An antibody Fv against an archaeal HTH iclR-type domain-containing protein

We start with an antibody Fv whose loops lie across a helical face of the target, an HTH iclR-type domain-containing protein from Archaea. The target's amino terminus tucks between the heavy and light chains.

Starting design: VH: EVQLLESGGGLEQPGGSLRLSCVVSGFDVRSYPANWVRQAPGKGLEWVAIIYSSGGKTYHADSVKGRFTISRDDSKNTLFLQMNNLRAEDTAVYYCTTLVYSASLGMYQFWGQGTLVTVSS VL: DIVMTQSPLSLPVSPGEPASISCRSTQSLLFGSNYYLDWYLQKPGQSPQLLIYLASKRASGVPDRFSGSGSGTYFTLKISRVEAEDFGVYYCVQDSFYPLTFGQGTKLEIK

Target: MLAIGGSGKDGYLDEIEERILRSLAAKPSSSISEIARELTVNRSTASKYLHVLRAKKRVHFRQIGPVKLWSLEEA

Folding the sequences together gives this model.
């Protein structure tokens, strides 16, 4: 999938957002903890990226108790 | 329907310039990462450049860095590759390609038909 | 740069038979918890088309006779029963680290 051609070095913001979108396209939903693990970032960092993407209308979440389950937004 | 159409290829001399275009239909060019990938005659595929959807950051292969620039014009829904200081080894078919993903589509990589660039004296 | 080495470079098969193609990288492709290793097919005279992403997931519209597997530095594409439309050149590509690099290709051809 030619979605990511940049470096994994230095944690480039645009690359991380694209990796989140790519991950959510591969499965129905993910928690913040799952996304943080997949990208090797802490939970607060994953939450920041997810809310930026939500503001861009690229993702949404469903709240189940204390857990947010994030999914790709309908195109 | 999603469609990518490349144009701008042709014959050029070493040191010359060409500008390739990729007109996108069926989605907003800003929404997904887009790449240029090239294939020399009879050879394999080589990644050239990417423009990310978020923030529009770009990266280029070392072999073209400083000579080629990927860009896009959002108003024309078009991806570009500006190719300067061309060399014989730049001779290839150039493809634009975009990963498209959403809840409804899943994941699909769309490719244009390619445009031939020939660099020879 | 990560070098991707495919084997074999040419694979003659008869329709109906299985096929297996391997791809080896000069370093682990693990990024986080995923291997960003993709497989493409380029049929004669056509643009490449995506078959497999994240080492093992089929792209939209790809038949289930195609399967991908592997981890670390070694990855495999299998076709359980080759069909007439499957002939062409197969490429692996790593998308874990800069720069994006392709294998040299495996030509699947009629025996």
């Amino acid at each position: 999938m030619l979605a990511i051609g940049g470096s994994g070095k230095d944690g480039y913001l645009d690359e991380i957002e694209e990796r989140i979108l790519r991950s959510l396209a591969a499965k129905p939903s993910s928690s913040i903890s799952e996304i943080a693990r997949e990208l090797t970032v802490n939970r607060s960092t994953a939450s920041k990226y997810l809310h930026v993407l939500r503001a861009k209308k690229r993702v949404h979440f469903r709240q189940i108790g204390p857990v947010k389950l994030w999914s790709l937004e309908e195109a | 329907e999603v469609q990518l159409l490349e144009s701008g290829g042709g014959l050029e001399q070493p040191g010359g310039s060409l500008r390739l275009s990729c007109v996108v239909s069926g989605f907003d060019v800003r929404s997904y990462p887009a790449n240029w990938v090239r294939q020399a005659p009879g050879k394999g595929l080589e990644w050239v450049a990417i423009i990310y959807s978020s923030g529009g950051k770009t990266y280029h292969a070392d072999s073209v860095k400083g000579r080629f620039t990927i860009s896009r014009d959002d108003s024309k829904n078009t991806l570009f590759l500006q190719m300067n200081n061309l060399r014989a080894e730049d001779t290839a078919v150039y493809y634009c390609t975009t990963l498209v993903y959403s809840a409804s589509l899943g994941m699909y990589q769309f490719w244009g038909q390619g445009t031939l660039v020939t660099v020879s004296s | 740069d990560i070098v991707m080495t495919q084997s074999p470079l040419s694979l003659p098969v008869s329709p109906g038979e299985p096929a297996s193609i391997s791809c080896r990288s000069t370093q682990s492709l693990l990024f986080g918890s995923n291997y960003y290793l993709d497989w493409y097919l380029q049929k004669p005279g056509q643009s490449p088309q995506l078959l497999i992403y994240l080492a093992s997931k089929r792209a939209s519209g790809v038949p289930d006779r195609f399967s991908g597997s592997g981890s670390g530095t070694y990855f495999t594409l299998k076709i359980s029963r080759v069909e007439a439309e499957d002939f062409g050149v197969y490429y692996c590509v790593q998308d874990s680290f800069y720069p994006l690099t392709f294998g040299q290709g495996t030509k699947l051809e009629i025996k």

Every structure and binding effect here comes from computer prediction, with nothing measured at the bench. Numbering runs sequentially along each chain.

Heavy-chain Y52 and Y101 meet target E18, while light-chain Y36 rests against target R19 and R22. We compare each new design with the parent, the best design so far.

We begin with light-chain N34L+D95M. N34 grazes target E38, while D95 forms a salt bridge with target R22 and hydrogen bonds to the backbone of target A3 and I4. The binder with this pair is predicted to outbind the parent, so both substitutions carry forward. L34 now lies against target E38, and M95 against target R22. Some contacts with the amino terminus vanish, and heavy-chain A103 engages target L72, E73 and E74. Nonpolar packing along the stems of charged side chains may help, though we cannot credit either substitution alone.

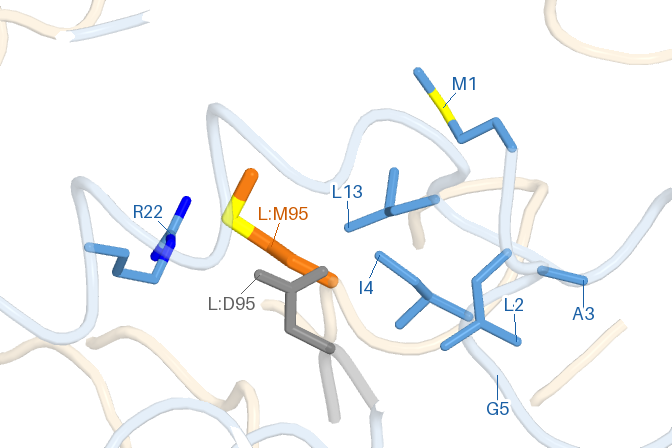
Light-chain D95M, old side chain gray and new orange, with target A3, I4 and R22 in blue. Only one of the repeated predictions is pictured each time, with dashes for its possible hydrogen bonds; the text goes by what most predictions agree on, which may be fewer bonds.

Next comes heavy-chain S54K+Y101S+M107Q. S54 brushes target E17 and K56, Y101 lies against target L21, R22 and L72, and M107 meets target R22. Relative to the parent, the modelled association weakens greatly. No reliable pose emerges, so we can only suspect the loss of packing around target R22.

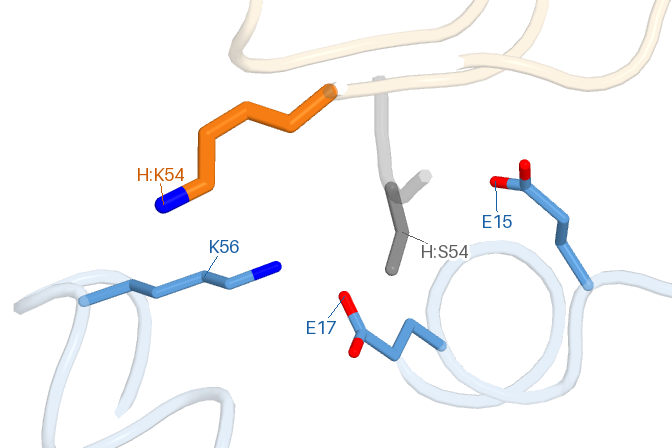
Heavy-chain S54K, laid onto the parent's pose, with target E15, E17 and K56.

Now take heavy-chain Y52Q+S54G with light-chain G32P. Y52 contacts target E15 and E18, S54 skims target E17 and K56, and G32 skims target E38 and T40. All told, this variant is predicted to bind far more weakly. Its placement is uncertain, but losing an aromatic ring or altering loop flexibility could be responsible.

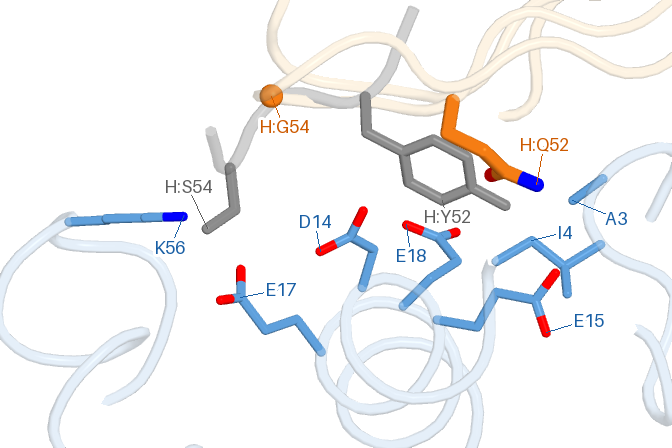
Heavy-chain Y52Q+S54G with target E15, E17, E18 and K56.

Heavy-chain S104G comes paired with light-chain L54W. S104 hydrogen bonds to target E74, and L54 leans on target R22. Against the parent, the computed result is much worse. Without a dependable pose, one guess is that tryptophan crowds the arginine, although glycine could also loosen the heavy-chain loop.

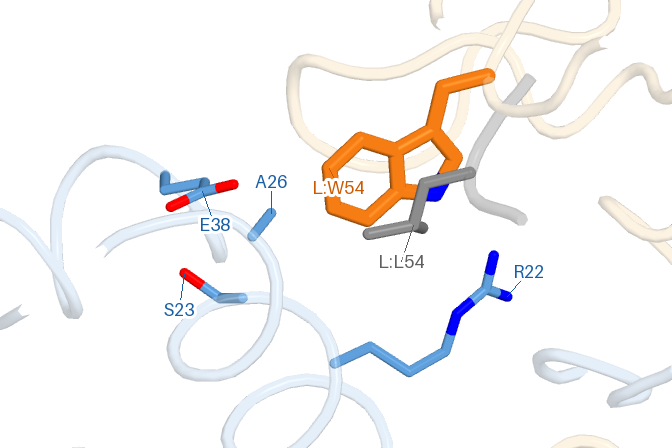
Light-chain L54W with target R22, S23, A26 and E38.

Consider light-chain Y35N+K57N+S96N. Y35 has no lasting contact, K57 touches target A26 and bonds to its backbone, and S96 grazes target G5 and R19. The binder with these substitutions is expected to outbind the parent, and it becomes the new parent. N96 hydrogen bonds to target R19 through both backbone and side chain, N57 still touches target A26, and N35 stays uninvolved. Light-chain F31 and L34 also pick up target L39 and S23, respectively. An amide suits arginine's hydrogen-bond donors, which plausibly contributes, but N96 is not tested alone.

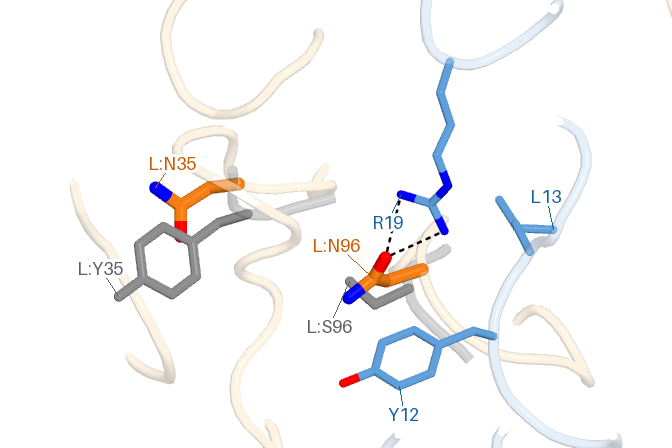
Light-chain Y35N+S96N with target Y12, L13 and R19.

We turn to heavy-chain Y101A with light-chain F97D. Y101 contacts target L21, R22 and L72 and hydrogen bonds to that arginine, while F97 has no steady partner. Relative to the parent, the predicted association weakens. The pose shifts, and A101 only skims target L21, R58 and L72. D97 bonds to the backbone of target I4 and G6, apparently too little to make up for the missing ring.

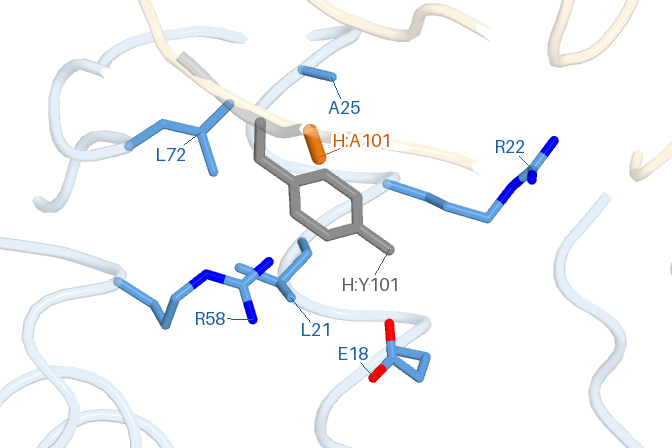
Heavy-chain Y101A with target E18, L21, R22 and L72.

In heavy-chain S104M+G106R, we replace the serine bonded to target E74 and a glycine just reaching target A25. All told, predicted binding is about the same, and the parent stays. R106 bonds to the backbone of target L24, A25 and K27, but M104 merely brushes target E74, and heavy-chain S102 loses target E74 and A75. The gains and losses may cancel.

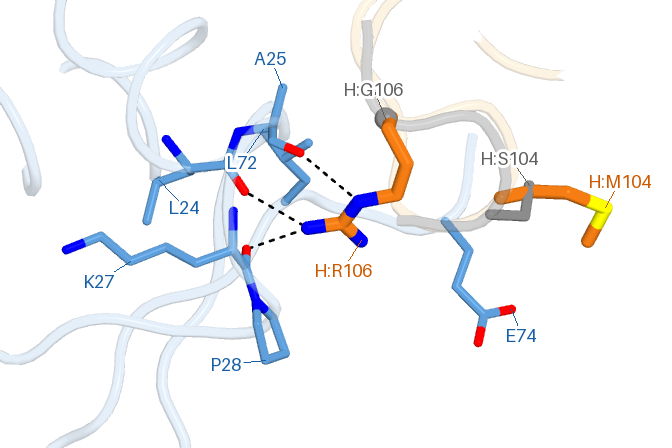
Heavy-chain S104M+G106R with target L24, A25, K27 and E74.

Another design combines heavy-chain M107I with light-chain F31S+L34N. M107 rests on target R22, F31 on target R19 and L39, and L34 on target S23 and E38. Set beside the parent, it comes out far worse in the prediction. The replacements make only glancing contacts, and light-chain Y36 loses target R22. The likely cost is thinner nonpolar packing across this face.

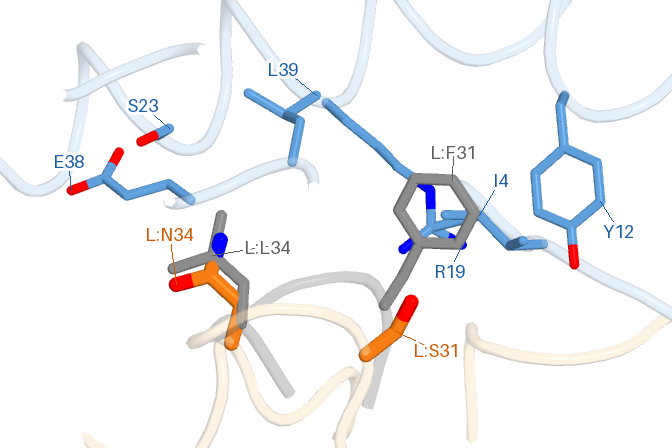
Light-chain F31S+L34N with target R19, S23, E38 and L39.

Heavy-chain Y32F removes the hydroxyl from a ring lying against target R58. The binder with this substitution roughly matches the parent in predicted binding and is not kept. F32 makes the same contact, suggesting that the hydroxyl is dispensable.

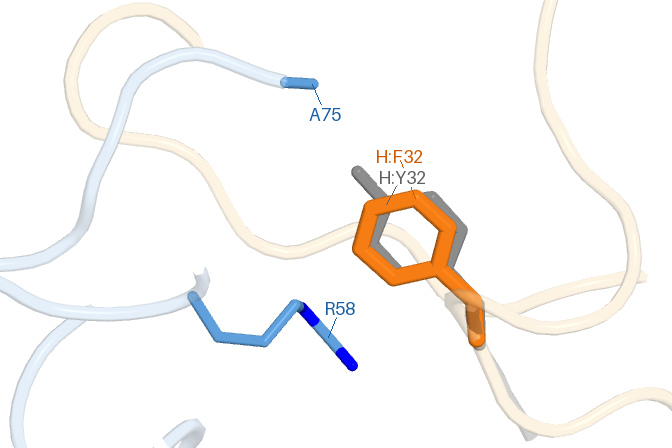
Heavy-chain Y32F with target R58 and A75.

Now we have light-chain F31D+M95D+N96S. F31 contacts target R19 and L39, M95 contacts target R22, and N96 bonds to target R19. Relative to the parent, the computed association weakens sharply. In a shifted pose, D95 regains its salt bridge to target R22, but D31 and S96 both let go of target R19. That salt bridge seems unable to replace the lost packing and hydrogen bonds.

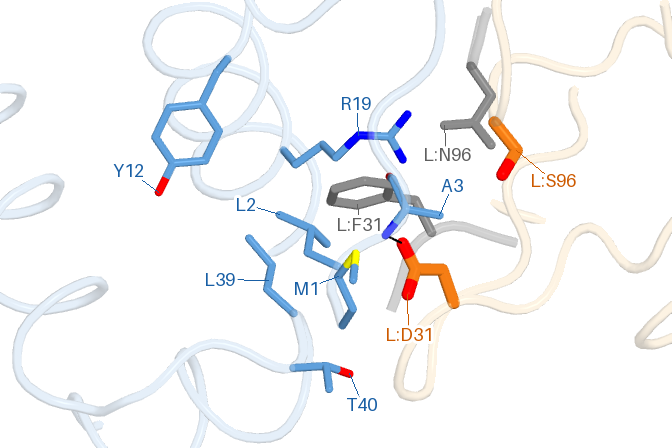
Light-chain F31D+N96S with target R19, L39 and T40.

Heavy-chain S104R changes only the serine that bonds to target E74. All told, this variant is expected to bind about as well as the parent, which we keep. R104 grazes target E74 and A75 without forming a salt bridge, and a few contacts change elsewhere. The serine's hydrogen bonds therefore look dispensable.

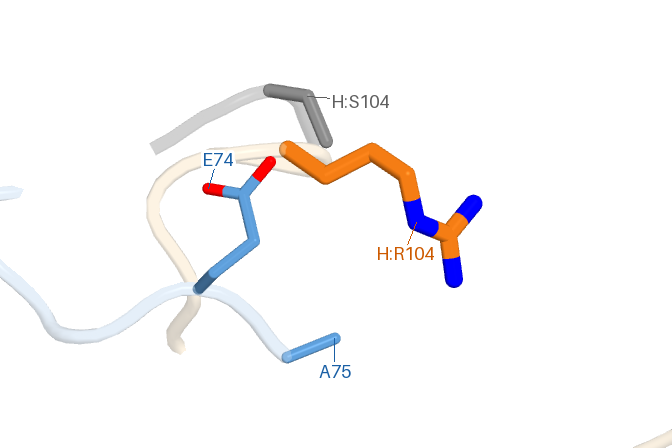
Heavy-chain S104R with target E74 and A75.

Heavy-chain V29D alters a loop residue with no persistent target contact. Against the parent, the predicted result is better, and the substitution carries forward. D29 makes no steady contact either, although light-chain S33 rearranges its hydrogen bonds with target E38. The contacts do not explain this gain.

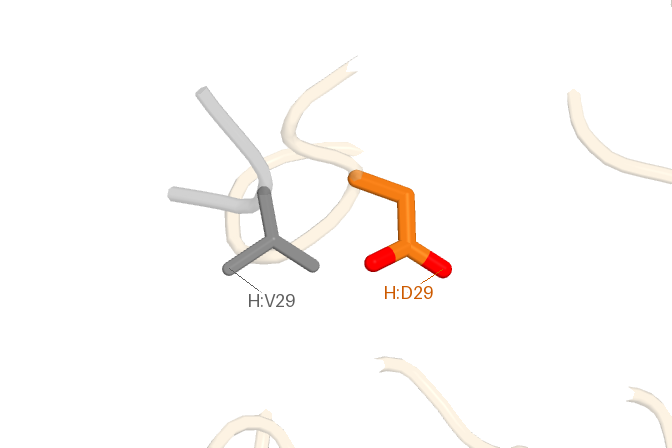
Heavy-chain V29D, with no target residue close enough to draw.

Next is heavy-chain Y101E with light-chain L34A. In this parent, Y101 bonds to target E18 and nestles against target L21, R22 and L72, while L34 contacts target S23 and E38. The binder with this pair is predicted to underperform the parent. E101 forms a salt bridge with target R58 but sits near the like charge of target E18, and A34 loses contact. Repulsion and lost packing could both contribute.

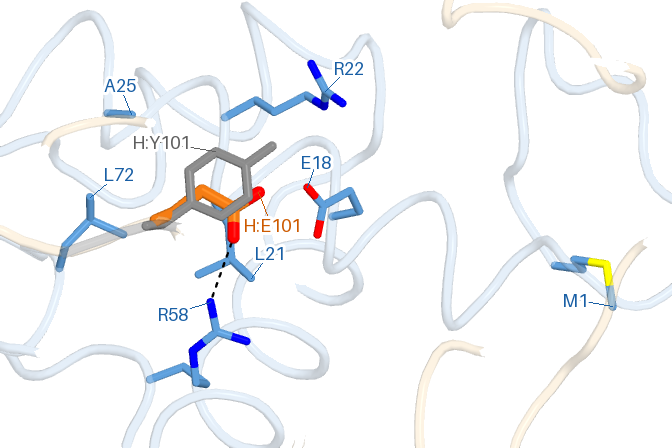
Heavy-chain Y101E with target E18, L21, R58 and L72.

Light-chain D38P replaces an aspartate that forms a salt bridge with target R22. Relative to the parent, it weakens the modelled association. P38 has no stable target contact, and the pose moves. This single substitution suggests that the charge pair matters, although proline may also distort the backbone.

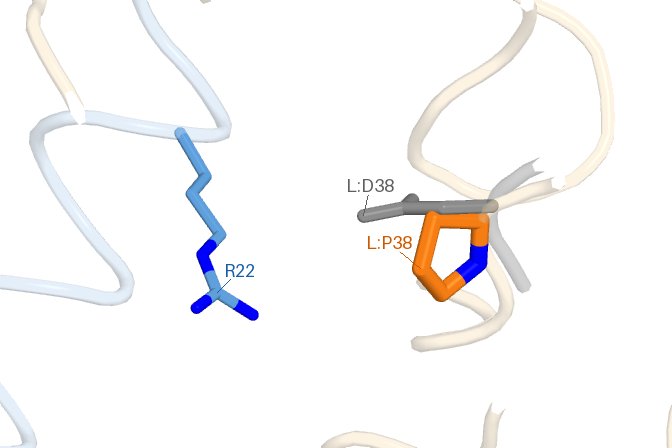
Light-chain D38P with target R22.

Take heavy-chain Y52I+Y101W with light-chain L100V. Y52 rests on target D14, Y101 bonds to target E18 amid its usual packing, and L100 has no regular target partner. All told, this variant is predicted to bind much more weakly. W101 keeps target L21, R22 and L72 but loses the hydrogen bond, I52 meets target E18, and V100 stays uninvolved. Heavy-chain Y59 also loses its bond to target E15. Either tyrosine replacement might account for the drop.

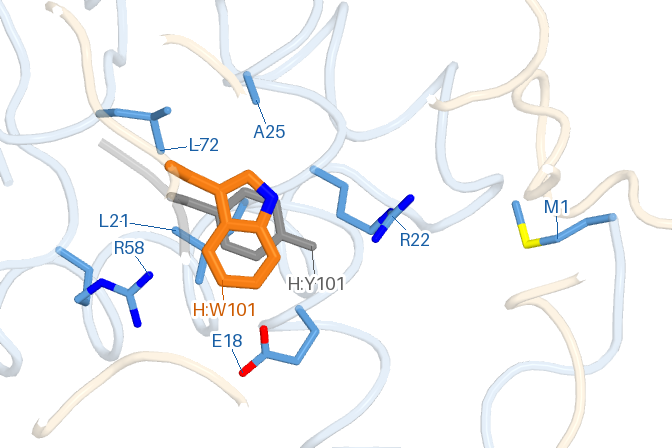
Heavy-chain Y101W with target E18, L21, R22 and L72.

Heavy-chain G106K with light-chain G32D gives side chains to two glycines. G106 brushes target A25, and G32 brushes target R37, E38 and T40. Compared with the parent, the computed outcome is far worse. K106 meets target A25, while D32 bonds to target T40 and presses against target E38. The pose shifts, and light-chain S33 loses its bonds to that glutamate. Since a design with arginine at heavy-chain 106 is tolerated, suspicion falls on D32, which puts one acid beside another and may restrict the loop.

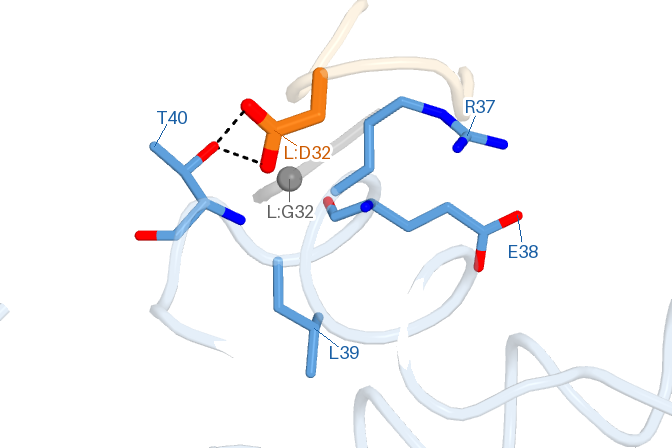
Light-chain G32D with target R37, E38, L39 and T40.

Now consider heavy-chain Y52F with light-chain Y98R, where the tyrosines contact target D14 and E15, respectively. The binder with this pair is predicted to roughly match the parent and is not adopted. F52 keeps target D14, while R98 only skims the target's amino-terminal stretch. A ring seems sufficient at heavy-chain 52, and light-chain 98 appears tolerant.

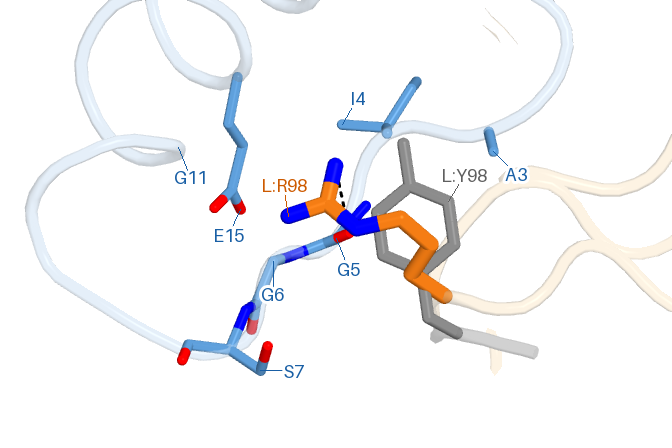
Light-chain Y98R with target I4, S7, G11 and E15.

The best design overall carries heavy-chain V29D and light-chain N34L+Y35N+K57N+D95M+S96N. It is predicted to bind far better than the starting design, with moderate confidence in its modelled interface.

Its sequence is: VH: EVQLLESGGGLEQPGGSLRLSCVVSGFDDRSYPANWVRQAPGKGLEWVAIIYSSGGKTYHADSVKGRFTISRDDSKNTLFLQMNNLRAEDTAVYYCTTLVYSASLGMYQFWGQGTLVTVSS VL: DIVMTQSPLSLPVSPGEPASISCRSTQSLLFGSLNYLDWYLQKPGQSPQLLIYLASNRASGVPDRFSGSGSGTYFTLKISRVEAEDFGVYYCVQMNFYPLTFGQGTKLEIK

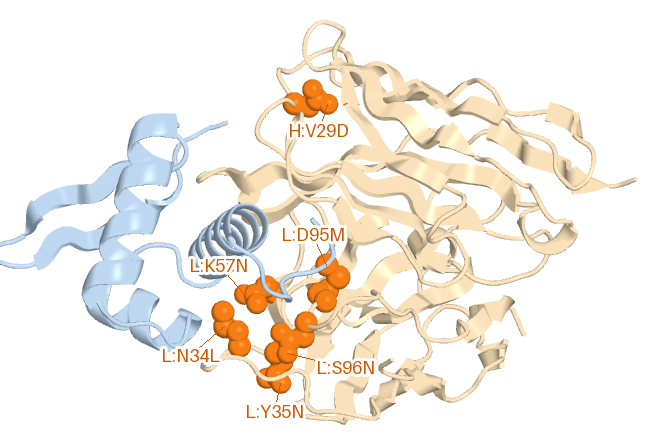
The whole final complex, target pale blue and binder pale orange, with side chains that differ from the start as orange spheres.

So what does this target want? The predictions favor surrounding target R22 with nonpolar side chains, here heavy-chain M107 and light-chain Y36, L54 and M95, while light-chain D38 supplies the opposite charge. At target R19, they favor an aromatic ring at light-chain 31 and an amide at light-chain 96, with leucine at light-chain 34 covering target S23 and E38 nearby. At heavy-chain 101 they favor tyrosine, which can both pack against target L21 and L72 and bond to target E18. Most of these preferences are inferred from substitutions made together.

Phenylalanine serves about as well as tyrosine at heavy-chain 32 and 52, heavy-chain 104 accepts long side chains, and aspartate is favored at heavy-chain 29 for no evident reason. The predictions argue against proline at light-chain 38 and, less directly, against shrinking the central packing residues, enlarging light-chain L54, replacing light-chain G32, or placing acids beside target E18 and E38.